The starting design is a 67-residue minibinder that lays a strand and two helices against a DUF1828 domain-containing protein from Schleiferilactobacillus harbinensis.

Target: MQTTFQFSCIDDSHIRFNTPLTAPYGDGITLLITAHDDDRFLVSDQGYTIWNLESRGISMTRSGSARFDQLQKIVHNNYADFDPATLNIFMAGTRAVLPTMINAVLNTVLTVSDFAFSKVFLPE

Starting design: MKITKKEYKENAEDEKEYQESLGNVIVSVKVDSPAFTVEFVLELFRRFIEKDPRIFELAAKRERGEQ

This is the structural model for those sequences.
Amino acid sequence: MQTTFQFSCIDDSHIRFNTPLTAPYGDGITLLITAHDDDRFLVSDQGYTIWNLESRGISMTRSGSARFDQLQKIVHNNYADFDPATLNIFMAGTRAVLPTMINAVLNTVLTVSDFAFSKVFLPE
Amino acid sequence: MKITKKEYKENAEDEKEYQESLGNVIVSVKVDSPAFTVEFVLELFRRFIEKDPRIFELAAKRERGEQ
Repeated sequence: MQTTFQFSCIDDSHIRFNTPLTAPYGDGITLLITAHDDDRFLVSDQGYTIWNLESRGISMTRSGSARFDQLQKIVHNNYADFDPATLNIFMAGTRAVLPTMINAVLNTVLTVSDFAFSKVFLPE
Repeated sequence: MKITKKEYKENAEDEKEYQESLGNVIVSVKVDSPAFTVEFVLELFRRFIEKDPRIFELAAKRERGEQ
């Protein structure tokens, strides 16, 4: 059996990276890669990770909660960032760092998803 | 770890797809823009897999239903 990763164009400055990795309750993990001026890039999960968790009753974003503190720790430990307004897990950087950025966002998405569905429950 | 390049039949008249293989892993590239050339994206994928080859093992396990 073969395992397929895919890059596809959305437009001149955006490509989609489809992975065969699945989060609980979701299809394959998909990341958006955006090109900006000056050879800079943004990698984002488009907010799907947190949106999927919250749509299934797993709140990760309530300010002051243990889950939100853990989300921020996971994001920090993977050198990624989190925007609570858009729910994006993302990382910005240069062309040279882009492979690392993809790895960082992907590992953050996987770790957040695994934490949310682990057998260890943290109070909200 | 060896990557084997394999060119794919062109799709619709204005779309092209490239594939590369690494054992049981395939990367498919359907891009055509100044910011994202096929060569750049293939190299991006090669660097990505060098950073964490465990991603491919995890992907294979999830496709087999193993966890």

The binder's second strand pairs with the target strand running from T3 to C9. Its second helix covers a hydrophobic patch that includes target F7, F17, L98 and I102, while its third reaches target P20 and L21. All structures here are computed, and each change's effect is inferred from how a predicted interface is rated, with nothing measured. Changes are always to the binder, and each step is compared with the reference, the best design so far.

The first step combines S28D, F45Q and A60V, and predicted affinity falls sharply. No reliable pose remains. Binder S28 had paired with the target's backbone, F45 had rested on target F5, F7 and F17, and A60 had only grazed target T3. Putting polar glutamine in that aromatic cluster is a plausible cause, though the changes are not separated.

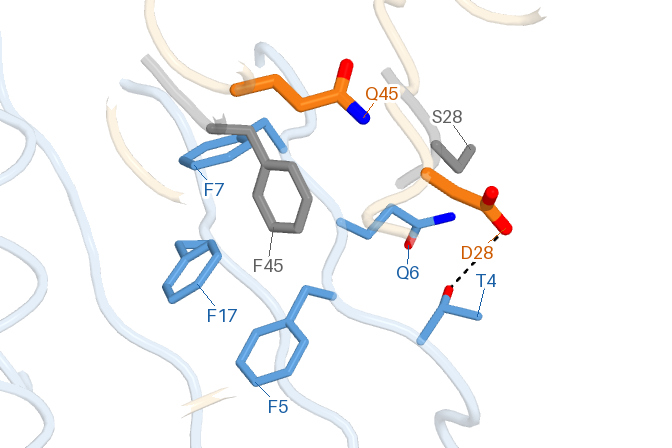
S28D and F45Q near target F5, Q6, F7 and F17, with old side chains gray, new ones orange and target residues blue. Throughout, dashed lines are the polar contacts of just the one model drawn; the description keeps to bonds found in a majority of the models.

Next comes V41T, which is predicted to be deleterious. The valine, in the second helix, had packed against target F7, and with threonine the pose becomes uncertain. The two are similar in shape, so the likely cost is a hydroxyl in a greasy site.

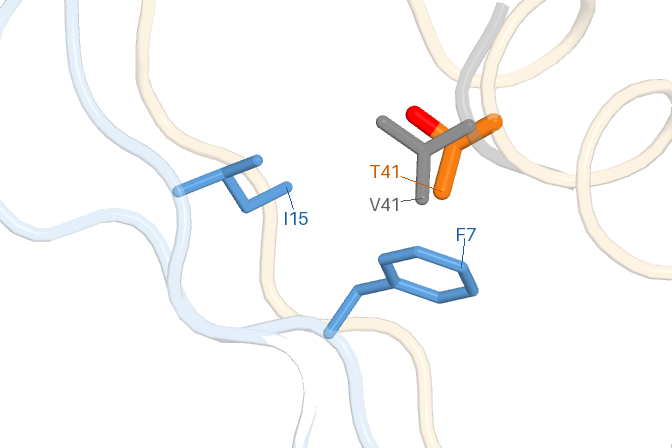
V41T beside target F7 and I15.

With F48M, predicted affinity rises. This second-helix position keeps target F17, I102 and N103, trades F5 and L106 for F7 and P99, and adds a backbone hydrogen bond to N103. Flexible methionine may settle into the patch more easily than a rigid ring. The design becomes the reference.

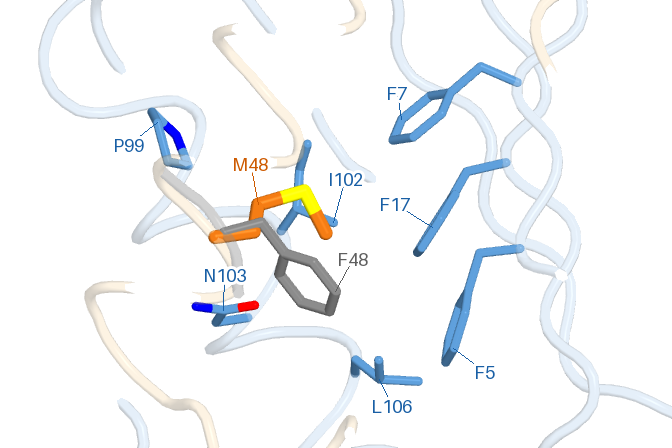
F48M among target F5, F7, F17, P99, I102, N103 and L106.

Pairing A35P with the reversal M48F is predicted to be strongly deleterious. Binder A35, in a loop, had touched target D12, and now the binder cannot be placed with confidence. The reversal gives up the previous gain, but the starting design docked with F48, so proline may add strain of its own.

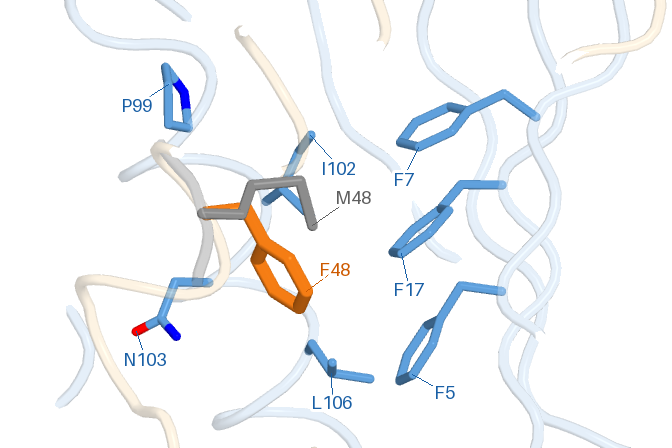
M48F with target F7, F17, P99, I102 and N103.

F40W with A59K is predicted to be neutral. In the second helix, tryptophan keeps target F41 and R95 and also reaches I15 and L98. In the third, lysine retains target L21 but loses F5. The larger side chains seem to fit without a net benefit, and neither is kept.

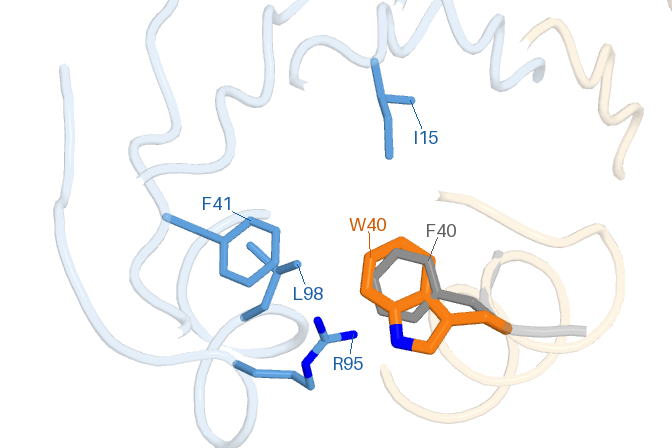
F40W near target I15, F41, R95 and L98.

After I26R and I55V, predicted affinity is about the same. Arginine on the binder's strand keeps its backbone bond to target F5 but loses Q2 and the bond to T3. Valine in the third helix holds target L106 while exchanging N103 and N107 for F5 and L21. The reference stands.

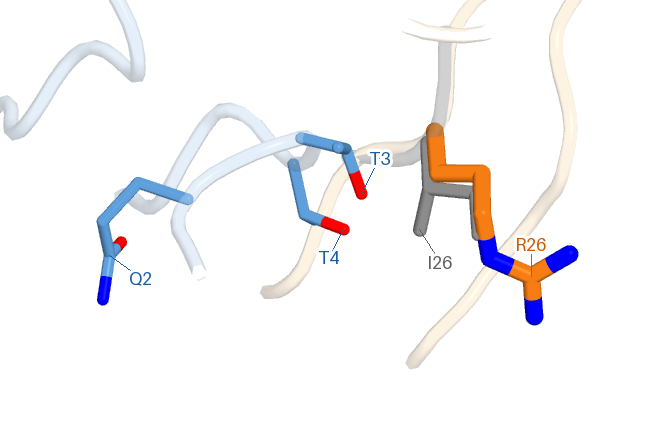
I26R alongside target Q2, T3 and T4.

The step with L44M and E63I also has a neutral predicted effect. Methionine in the second helix keeps target L98 and I102 and swaps P99 for F7 and I33, while binder M48 loses its packing on target F7 and N103. Isoleucine in the third helix adds target M1 to T3. Gains and losses may cancel, and neither change is retained.

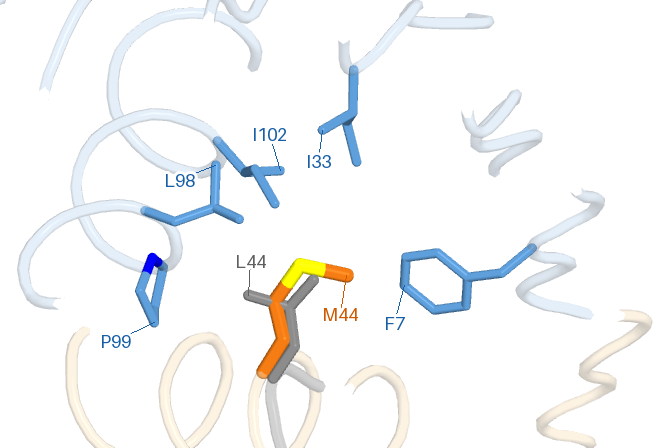
L44M among target F7, I33, L98, P99 and I102.

With D52N and E63V, predicted affinity increases. Asparagine, in the loop between the helices, still touches target N103 but lacks aspartate's hydrogen bond to N107. Valine packs on target M1 as well as T3. Shedding negative charge may help against this rather acidic target, though neither change can claim the credit alone. Both enter the reference.

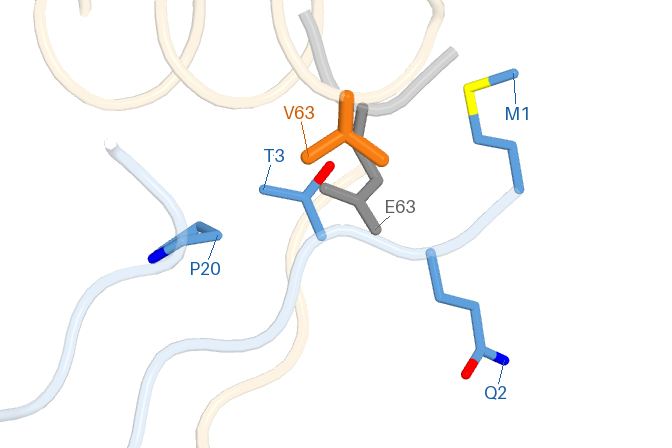
E63V near target M1, Q2, T3 and P20.

For I26Y, R47P and F56Y together, the predicted effect is strongly negative. The contacts explain little: Y26 keeps the strand pairing, P47 still meets target P99, and Y56 stays on target F5 while adding a hydrogen bond to N103. Binder F45 does lose target F17. Proline may distort the second helix, since it cannot donate a backbone hydrogen bond.

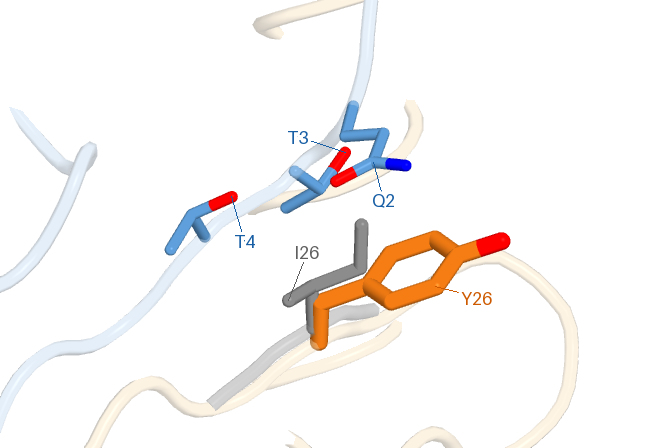
I26Y alongside target Q2, T3 and T4.

The combination of S33T, L44V and R62I is predicted to be beneficial. Binder T33 stays against target D12 without serine's hydrogen bond, and V44 keeps target L98 and P99 but not I102. In the third helix, I62 gives up a salt bridge to target D114 and packs on L21. That hydrophobic contact may be worth more than an exposed ion pair, but the gain belongs to the set, which is carried forward.

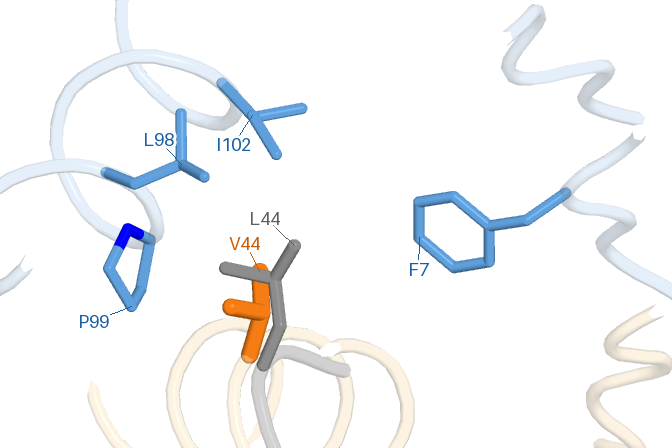
L44V with target F7, L98, P99 and I102.

When I55V accompanies V63L, predicted affinity decreases steeply. Binder I55 had packed on target N103 and L106, whereas valine finds no lasting contact. Leucine keeps target T3 but loses M1 and P20, and binder K30 loses its backbone bond to target C9. An earlier neutral step included I55V, which casts suspicion on the leucine.

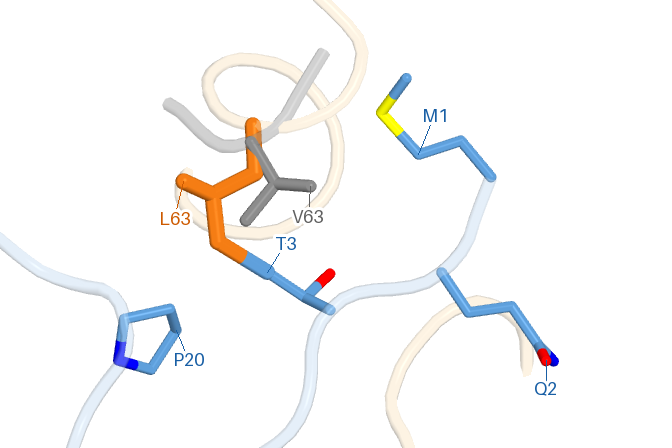
V63L near target M1, Q2, T3 and P20.

With K30L and V31N, predicted affinity is much lower. Binder L30 preserves the backbone bonds to target F7 and C9 and adds packing on Q6 and S8. Just past the strand, however, V31 had nestled against target F7, S8, C9 and I15, and asparagine merely brushes C9. Losing this hydrophobic anchor is the likelier cause.

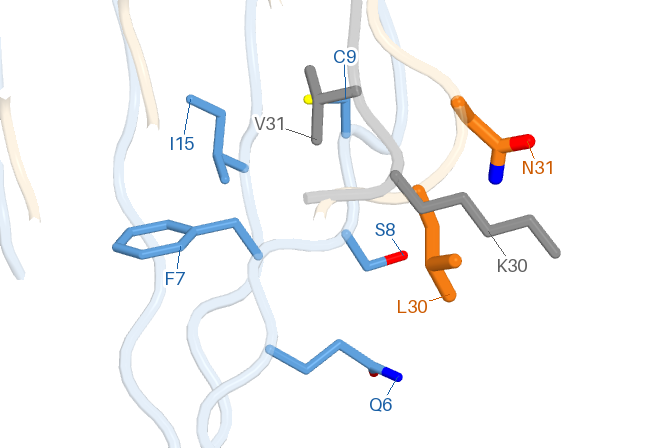
K30L and V31N beside target Q6, F7, S8, C9 and I15.

V25D together with M48F has a large negative predicted effect, and no dependable pose emerges. Binder V25 had lain against target T3 and F5, where aspartate would bring a charge next to an aromatic ring and suit a strand poorly. The methionine's fit around target F17 and I102 is also given up, so either change could contribute.

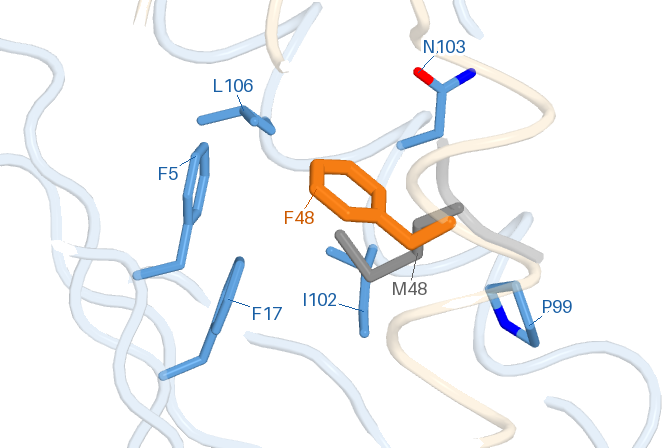
M48F with target F5, F17, P99, I102 and N103.

On its own, V63L is predicted to be strongly deleterious. Target M1 and P20 are again lost, as is the bond from binder K30 to target C9, while new backbone bonds form with target Q2 and T3 at the strand's other end. Leucine thus suffices for a drop like the one seen with I55V. Since glutamate and isoleucine were accommodated here, its particular shape, branching farther from the backbone, may be what unsettles the binder.

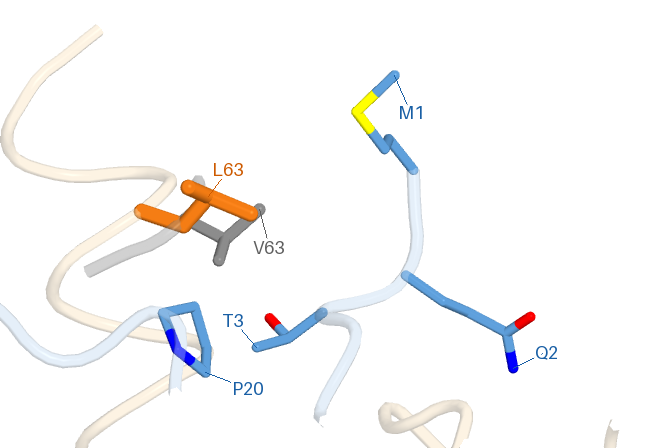
V63L beside target M1, Q2, T3 and P20.

V44T leaves predicted affinity essentially unchanged. Threonine touches target L98 and P99 just as valine does. The same substitution was costly at binder position 41, suggesting that position 44 is less tightly buried. The reference keeps valine.

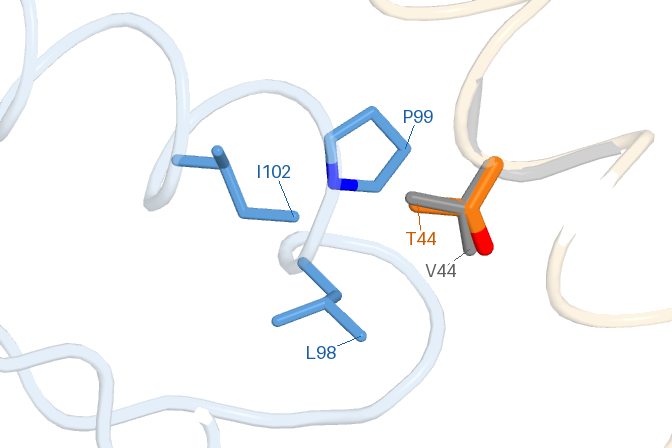
V44T near target L98, P99 and I102.

K30R with A35Y is predicted to be neutral. Arginine maintains the bonds to target F7 and C9, as expected for bonds made by the backbone. In the binder's loop, tyrosine replaces alanine's glancing contacts with packing on target D12, S13 and A35. This extra surface brings no evident gain, and neither change is adopted.

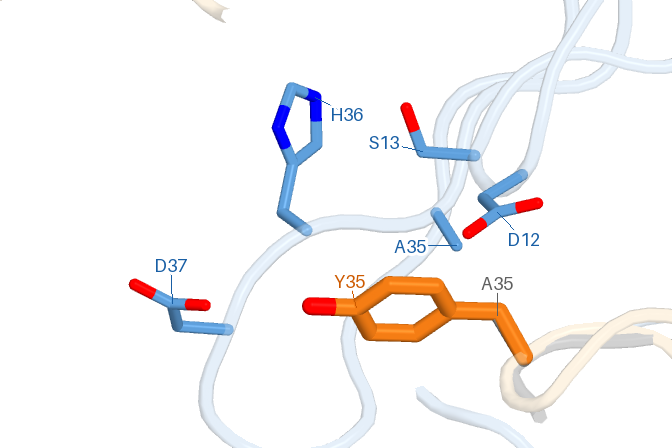
A35Y near target D12, S13 and A35.

The best design overall carries S33T, L44V, F48M, D52N, R62I and E63V. Its predicted affinity is far higher than that of the start, and its interface is modelled with confidence.

Final design: MKITKKEYKENAEDEKEYQESLGNVIVSVKVDTPAFTVEFVLEVFRRMIEKNPRIFELAAKIVRGEQ

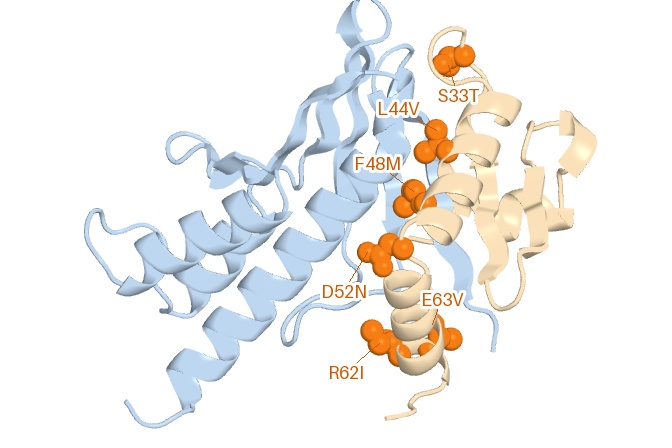
The final complex, with the target pale blue, the binder pale orange and side chains that differ from the start as orange spheres.

Against this target, the predictions favor a strand that pairs through binder positions 26, 28 and 30 along target T3 to C9, with hydrophobic side chains covering target F5, F7 and F17. Valine at binder position 41 has direct support, while the case for V25, V31 and F45 rests on combined changes. Aromatic residues at binder positions 36 and 40 cover target F41 and its neighbors. Methionine is preferred to phenylalanine at 48, and position 44 accepts several uncharged side chains. Farther along, the favored set is asparagine at 52, isoleucine at 62 against target L21, and valine at 63 against target M1, T3 and P20.

The predictions argue against leucine at binder position 63, polar groups at 25, 31, 41 and 45, and, less certainly, proline at 35 or 47. Extra bulk at 35 or 40 shows no predicted advantage, so a side chain's fit appears to matter more than how much of the target it touches.